# Fitting a nanobody to a DUF5615 domain-containing protein

The surface this nanobody covers on a DUF5615 domain-containing protein is made largely of loops and neighbouring helices. It mixes charged side chains with nonpolar ones and extends to the target's C-terminal tail.

Target sequence: MRFLIDADLPYSLADILSRYGHEAIRVRDTLGSATDEEVFDYANRNECIVVTRDLGFAEDFMKKRGFGLLLVRLPYYFTANRIKKIFVEFLKEVNINELVNSITVLELGRYRIKKLLTP

Starting nanobody: QVQLVESGGGLVQAGGSLRLSCAASGYTDSIFGMGWYRQAPGKERELVAGIFIRSGTTYYADSVKGRFTISRDNAKNTVYLQMNSLKPEDTAVYYCAARTTGYSPAEYWGQGTQVTVSS

Predicted structure:
């Protein structure tokens, strides 16, 4: 599975995804200071799950659709290490194929998957 | 412009099989995903199955998992839906859909093909 990680998330999330056998692309490394449109277009052309904290991006994704979205809804004061631990537990529990054609919300102690079942 | 033409619908006994085809023509280079939706009388159109064109990654509605298979002909702009173990509740008009990527993504629909499953 391929992931596109927003610039405001810990860099170590890419390393974790790679350890689980996924391809992880960081927005900053590939797109620099990209607009939301540029991130969306890149993700769809390259079939990436977008990993973001941006609720506005998630709202646009529900309208425009795409390959998949993982919305990280954790307190912004969490350390990178704490976010990393939560992300590792998520990857152990989730069926990664459920991230396709869906919006998944990662919260403290749980995740929720909204499958995009209507046009 | 993209045109989609479905074929393969018909009347079948419960437990039987059908194979639907959807041929895409026109400006197909921008298509990033194709899929099948269905609409029974008095109900909203709902996802059946989809496929992302670049990787061939597939996704399914829970109601058809294990019974239906979406596939793509690599040499043609054609997707297929193999429907096995058909049930009366699968009775619907089946529509092929294609989505483009971009800031203003377009969605294209076929004319639909009737599938009727008798008990």
């Amino acid at each position: 599975m391929r992931f596109l990680i927003d610039a405001d998330l810990p860099y170590s999330l890419a390393d974790i995804l790679s350890r689980y056998g996924h391809e992880a692309i960081r927005v900053r490394d590939t797109l620099g200071s990209a607009t939301d449109e540029e991130v969306f277009d890149y993700a769809n052309r390259n079939e990436c799950i977008v990993v973001t904290r941006d609720l506005g991006f998630a709202e646009d994704f529900m309208k425009k659709r795409g390959f998949g979205l993982l919305l990280v809804r954790l307190p912004y004061y969490f350390t990178a290490n704490r976010i990393k631990k939560i992300f590792v537990e998520f990857l152990k529990e989730v069926n990664i194929n459920e991230l396709v054609n869906s919006i998944t919300v990662l919260e403290l102690g749980r995740y929720r998957i909204k499958k995009l079942l209507t046009p | 412009q993209v045109q989609l033409v479905e074929s393969g619908g018909g009347l079948v006994q419960a437990g039987g099989s059908l194979r639907l085809s959807c041929a895409a023509s026109g400006y197909t280079d921008s298509i990033f995903g194709m899929g099948w939706y269905r609409q029974a009388p008095g109900k909203e159109r709902e996802l059946v199955a989809g496929i992302f064109i670049r990787s061939g990654t597939t996704y399914y509605a829970d109601s058809v998992k294990g019974r239906f298979t979406i596939s793509r002909d690599n040499a043609k702009n054609t997707v297929y839906l193999q429907m096995n173990s058909l049930k009366p509740e699968d009775t619907a008009v089946y529509y092929c859909a294609a989505r483009t990527t971009g800031y203003s993504p377009a969605e294209y629909w076929g004319q639909g093909t009737q599938v009727t499953v008798s008990s």

At the start, the binder's CDR2 lies across target Glu47, Phe67 and Val100, its CDR3 meets target Lys64 and Arg65, and its framework rests against target Leu117 and Pro119. Numbering is sequential along each chain and follows no antibody scheme. Nothing here is measured in a laboratory: both structures and outcomes are computed.

## I53P, G102E and Y103S

Binder Ile53 grazes target Glu47, and Gly102 grazes target Phe40 and Asp41, while Tyr103 rests on target Glu37 and makes a backbone hydrogen bond with Lys64. What happens when all three change?

The variant ranks far worse than the start and has no reliable predicted pose. Lost aromatic packing or a loop constrained by proline could be responsible.

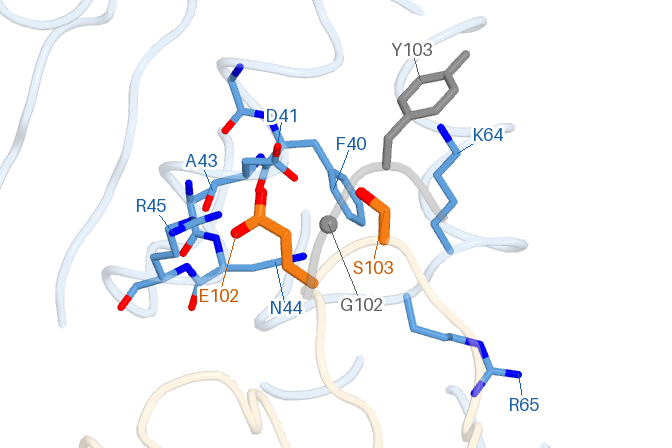
Y103S and G102E overlaid on the earlier pose near target Phe40, Asp41 and Lys64, with old side chains gray, new ones orange and target residues blue. The close-ups each come from a single predicted structure, whose polar contacts are dashed; the description keeps to bonds found in a majority of the models.

## R54G and Y103T

Binder Arg54 lies against target Asn46 and Glu47, close to Arg2, and binder Tyr103 still leans on target Glu37. Can the interface spare both large side chains?

It outperforms the start in silico, and this variant becomes the best design so far. Gly54 keeps the backbone hydrogen bond to target Glu47, while Thr103 has no lasting contact. Binder Phe32 moves from target Gly66 to Asn44, and binder Tyr37 gains a hydrogen bond to target Arg65. Relief of repulsion from target Arg2 is a plausible reason, though either substitution may contribute.

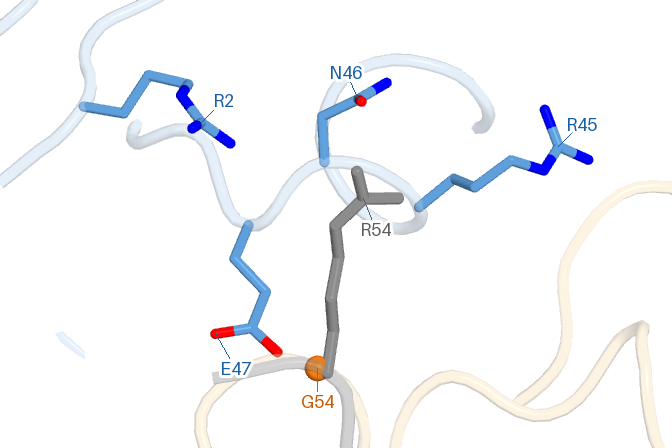
R54G beside target Arg2, Asn46 and Glu47.

## F32L, F52D and E107D

Binder Phe32 now touches target Asn44, Phe52 covers target Phe67, Val100 and Asn101, and Glu107 forms a salt bridge with target Arg65. Will smaller residues serve?

The predicted effect is strongly negative, leaving no dependable pose. Placing aspartate against a nonpolar patch is the likeliest cost, since a buried charge must give up its water.

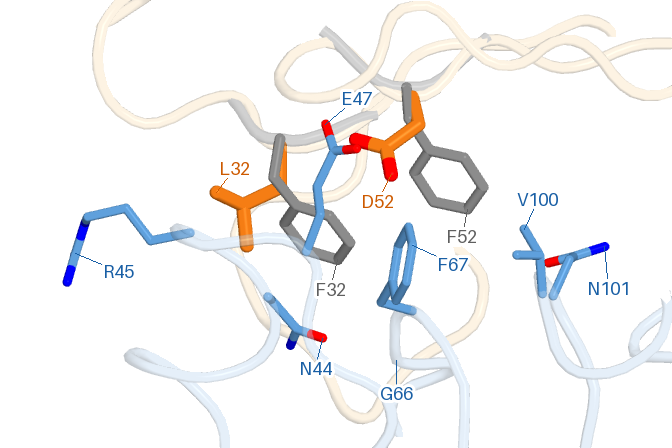
F52D and F32L overlaid on the earlier pose near target Asn44, Phe67 and Val100.

## S55L, R99D and S104A

Binder Ser55 hydrogen-bonds to target Glu47, and Ser104 has no steady partner. Binder Arg99 hydrogen-bonds to target Asn101 and the backbone of Arg65 and Gly66, while lying against Arg65's positive side chain. What comes of reversing the binder's charge here and removing both hydroxyls?

This variant ranks better and becomes the best design so far, with R54G and Y103T retained. Asp99 forms a salt bridge with target Arg65, Ala104 packs against that same arginine, and Leu55 rests on target Glu47 while keeping its backbone bond. The pose shifts, bringing binder Ser30 and Phe32 to target Arg45 and separating binder Leu47 from target Leu117. Turning repulsion into attraction probably helps, although no substitution is tested alone.

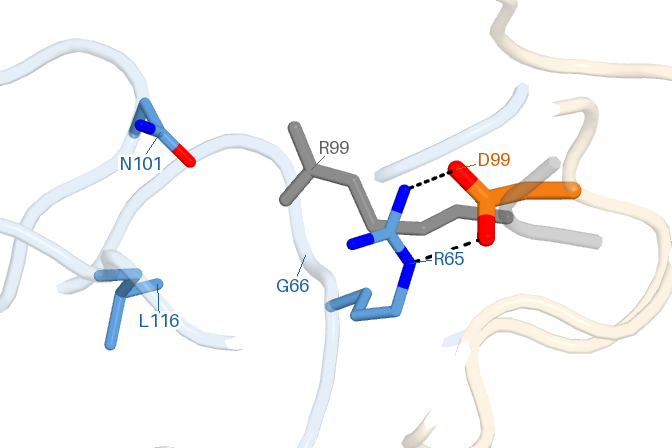
R99D beside target Arg65, Gly66 and Asn101.

## L55R, Y59G and T103S

Binder Leu55 sits on target Glu47, Tyr59 covers target Val100 and Asn101, and Thr103 brushes target Arg65. How do arginine, glycine and serine fare in their places?

They underperform badly in silico, and the binder cannot be placed with confidence. Glycine removes the ring that covers target Val100, and arginine may be repelled by target Arg2.

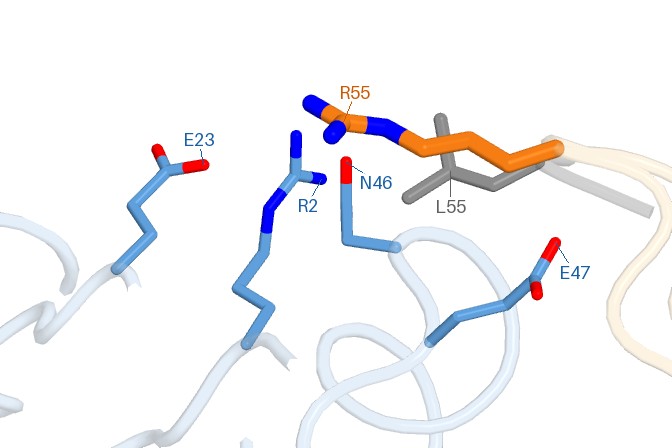
L55R overlaid on the earlier pose near target Arg2 and Glu47.

## I53Y and T101M

Binder Ile53 only skims target Glu47, as Thr101 does target Phe40. Is there anything to gain from larger side chains?

The pair is expected to hurt greatly, and no clear pose emerges. Such light original contacts do not explain the loss.

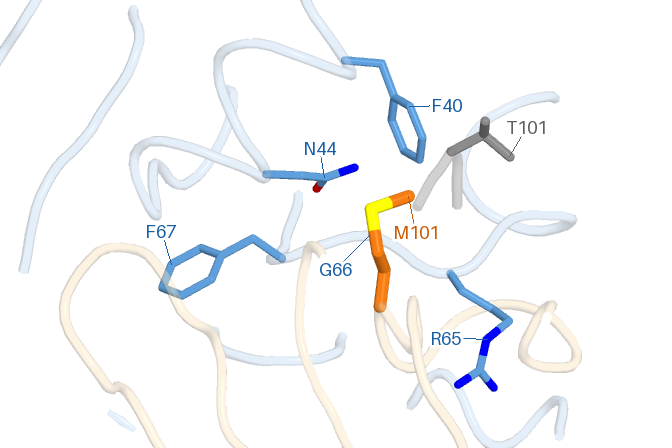
T101M overlaid on the earlier pose near target Phe40 and Asn44.

## F52H and G56I

Binder Phe52 nestles against target Glu47, Gly66 and Phe67, while Gly56 bonds through its backbone to that glutamate. What if the ring turns polar and the glycine gains a branched side chain?

The variant ranks far worse, with its placement uncertain. Histidine may suit the nonpolar patch less well, or isoleucine may distort the turn around target Glu47.

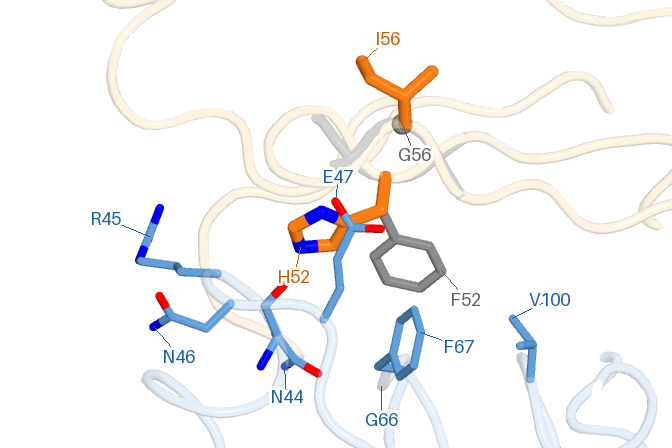
F52H and G56I overlaid on the earlier pose near target Glu47, Gly66 and Phe67.

## S30L, I53L and T103P

Binder Ser30 makes a backbone hydrogen bond with target Arg45, whereas Ile53 and Thr103 hardly reach target Glu47 and Arg65. How freely can these positions change?

Together the substitutions have a large negative predicted effect and give no trustworthy pose. Proline might reshape CDR3, but the contacts leave the cause open.

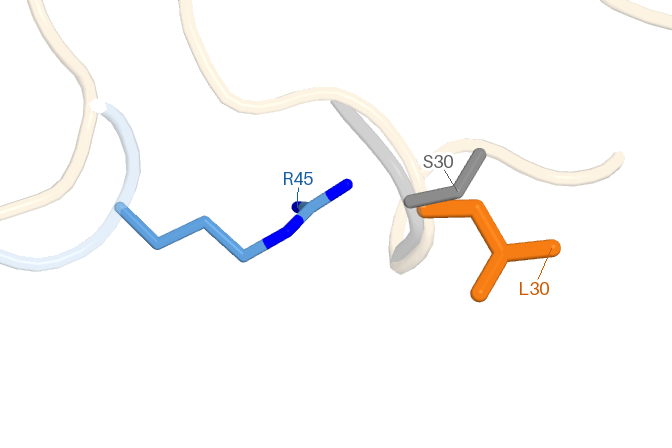
S30L overlaid on the earlier pose near target Arg45.

## L55R, P105V and A106R

Binder Leu55 contacts target Glu47, and Pro105 grazes target Arg65 and Pro119. Binder Ala106 packs against that arginine and bonds backbone to backbone with target Pro119. Can this interface take a valine and two arginines?

The variant ranks far below the best design so far, without a settled pose. Positive charges introduced near target Arg2 and Arg65 are reasonable suspects.

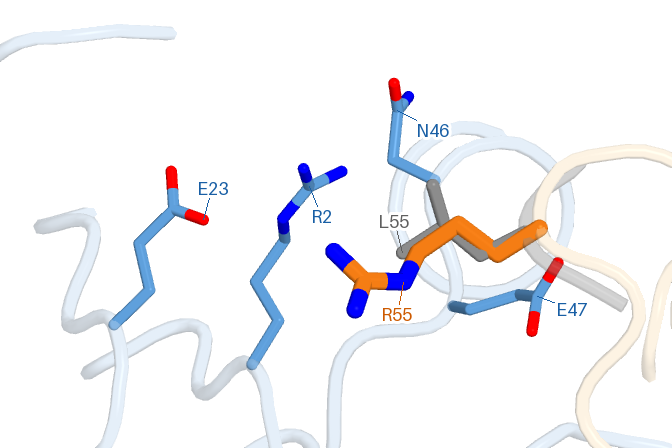
L55R overlaid on the earlier pose near target Arg2, Asn46 and Glu47.

## I53L and L55F

Binder Ile53 brushes target Glu47, and Leu55 lies against it. What do an isomer and an aromatic ring change?

The ranking is essentially unchanged, so neither is carried forward. Leu53 remains marginal, while Phe55 keeps the backbone bond and spreads over target Arg2, Asn46 and Glu47. Broader contact, it seems, need not improve predicted binding.

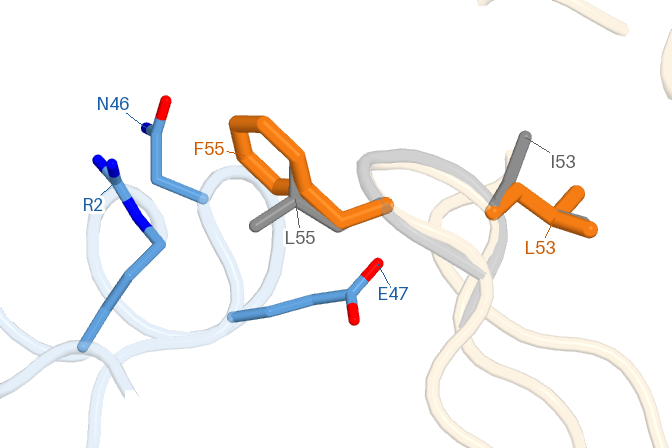
L55F and I53L beside target Arg2, Asn46 and Glu47.

## L55R and G102K

Binder Leu55 rests on target Glu47, and Gly102 shares a backbone hydrogen bond with target Arg65. What if both become positive?

This pair underperforms by a wide margin in silico. Arg55 still holds target Glu47 but sits near target Arg2, and Lys102 finds no stable partner. The pose shifts, losing contacts with target Arg45 and the salt bridge from binder Lys65 to target Glu98. Repulsion and the lost backbone bond may both matter.

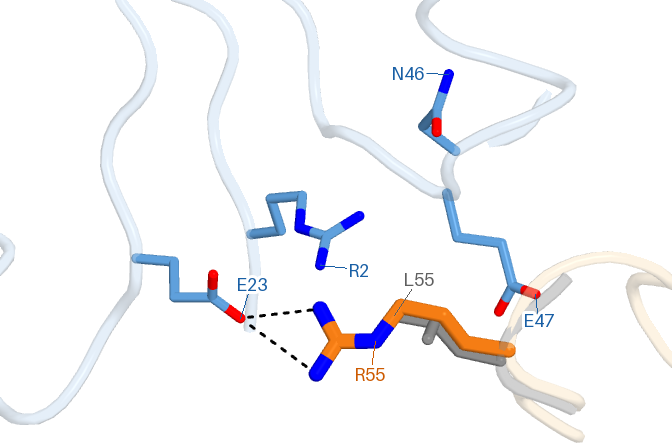
L55R beside target Arg2, Glu23 and Glu47.

## S30D, G102S and T103S

Binder Ser30 and Gly102 make backbone bonds with target Arg45 and Arg65 respectively, and Thr103 skims the latter. Would other small polar residues do more?

The predicted effect is strongly negative. Asp30 gains a salt bridge with target Arg45, Ser102 touches target Glu37 and hydrogen-bonds to Asp41, and Ser103 has no steady contact. However, target Arg65 loses its bond to binder position 102 and its packing with binder Asp99, and the salt bridge to target Glu98 disappears. The new contacts may come at the expense of more useful ones.

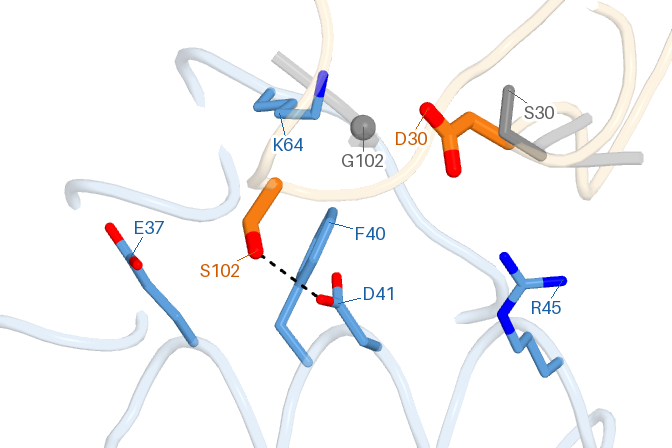
G102S and S30D near target Glu37, Asp41 and Arg45, with the earlier binder overlaid on the new pose.

## F52A, G54K and L55I

Binder Phe52 covers target Glu47, Gly66 and Phe67, while Gly54 and Leu55 offer their backbones to the glutamate. How does CDR2 take this remodelling?

The variant ranks much worse and lacks a convincing pose. Alanine probably leaves a gap where the ring sits, and lysine may restore repulsion from target Arg2.

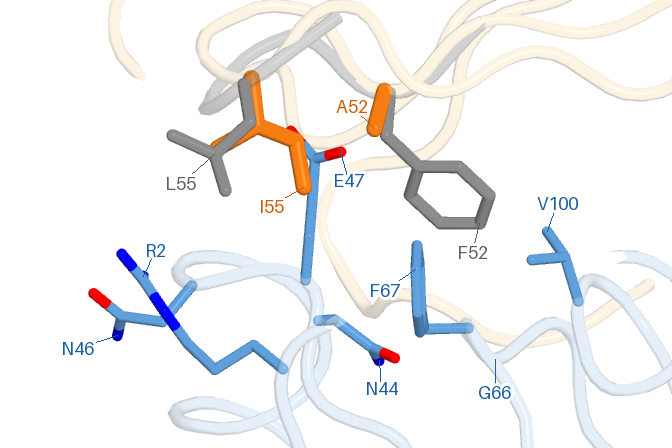
F52A and L55I overlaid on the earlier pose near target Glu47, Gly66 and Phe67.

## S30A, D99P and P105G

Binder Ser30 bonds to target Arg45, Asp99 pairs with target Arg65, and Pro105 lightly touches target Arg65 and Pro119. What follows from trimming the serine and relocating the loop's proline?

These substitutions are expected to hurt severely, and the pose is unresolved. Proline cannot supply the salt bridge, and CDR3 may also change shape.

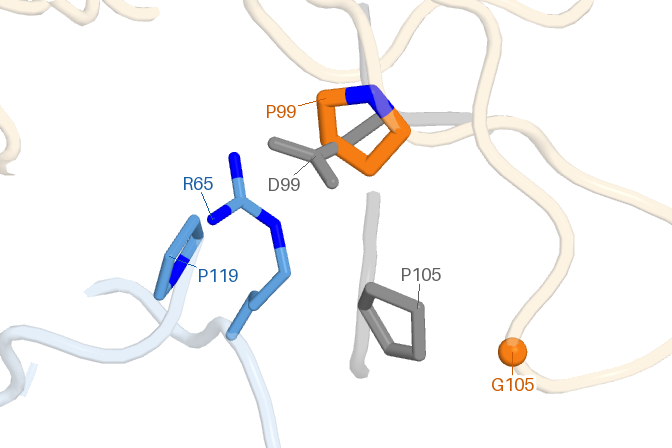
D99P and P105G overlaid on the earlier pose near target Arg65 and Pro119.

## S30W, T57V and A104Y

Binder Thr57 hydrogen-bonds to target Glu47 and touches Phe67 and Val100, while binder Ser30 and Ala104 meet target Arg45 and Arg65. Do valine and two aromatic rings suit these sites?

The variant underperforms heavily in silico, with no reliable placement. Valine matches threonine's shape but lacks its hydroxyl, and the rings may crowd the target's arginines.

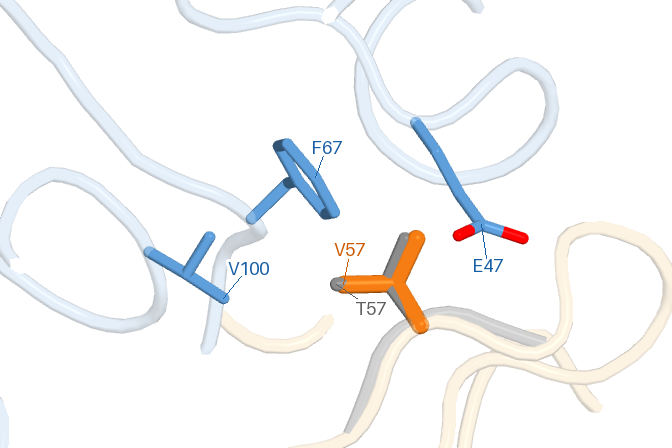
T57V overlaid on the earlier pose near target Glu47, Phe67 and Val100.

## S30N, L55Y and Y59H

Binder Ser30 meets target Arg45, Leu55 meets target Glu47, and Tyr59 lies over target Val100 and Asn101. Can asparagine, tyrosine and histidine stand in?

They rank far worse and yield no firm pose. Since phenylalanine is tolerated at 55, suspicion leans toward Y59H or S30N, though tyrosine's hydroxyl could matter.

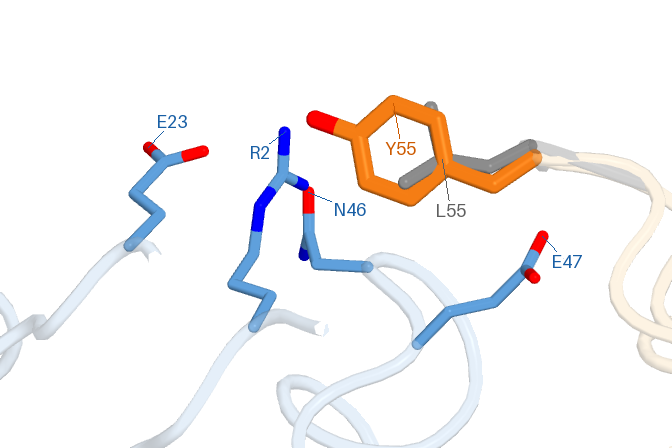
L55Y overlaid on the earlier pose near target Arg2, Asn46 and Glu47.

## G56A and A106F

Binder Gly56 bonds to target Glu47, and Ala106 contacts target Arg65 and Pro119. Is there room for an added methyl and a phenyl ring?

The predicted effect is sharply negative, with the pose left in doubt. Both positions bring their backbones close to the target, so extra bulk at either may prevent that approach.

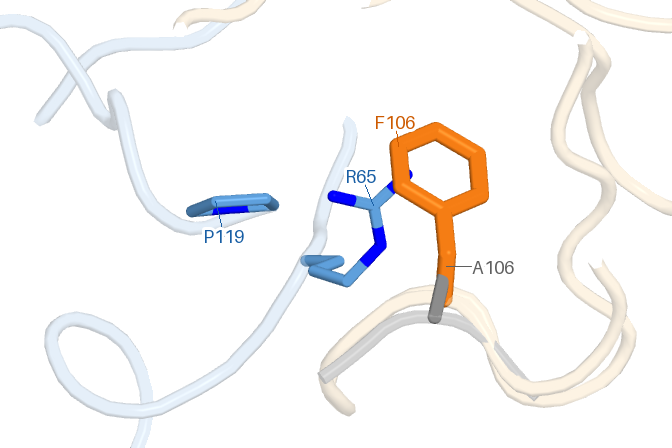
A106F overlaid on the earlier pose near target Arg65 and Pro119.

## What this target wants from a binder

The best design overall carries R54G, S55L, R99D, Y103T and S104A. It ranks far better than the start, and its interface is predicted with confidence.

Final nanobody: QVQLVESGGGLVQAGGSLRLSCAASGYTDSIFGMGWYRQAPGKERELVAGIFIGLGTTYYADSVKGRFTISRDNAKNTVYLQMNSLKPEDTAVYYCAADTTGTAPAEYWGQGTQVTVSS

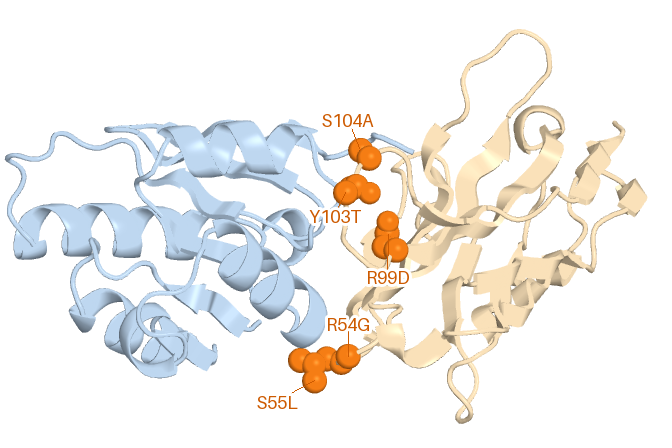
The final complex, with the target pale blue, the binder pale orange and side chains that differ from the start as orange spheres.

The predictions favor a CDR2 that cradles target Glu47 with the backbone of positions 54 to 57 and the hydroxyl of Thr57, with glycine at 54 and 56 and leucine or phenylalanine at 55. Alongside, the aromatic binder residues Phe52 and Tyr59 cover target Phe67 and Val100.

Around target Arg65, they favor an acidic residue at binder position 99 and small residues at 102, 104 and 106. Binder Ser30 and Phe32 meet target Arg45. In the binder's framework, Tyr37, Arg45 and Trp109 surround target Pro119, and Lys65 pairs with target Glu98.

The predictions disfavor positive charge near target Arg2 or Arg65, smaller or more polar residues at binder positions 52 and 59, and added bulk at 56, 102, 104 or 106. Because every variant combines substitutions, each of these preferences remains an inference.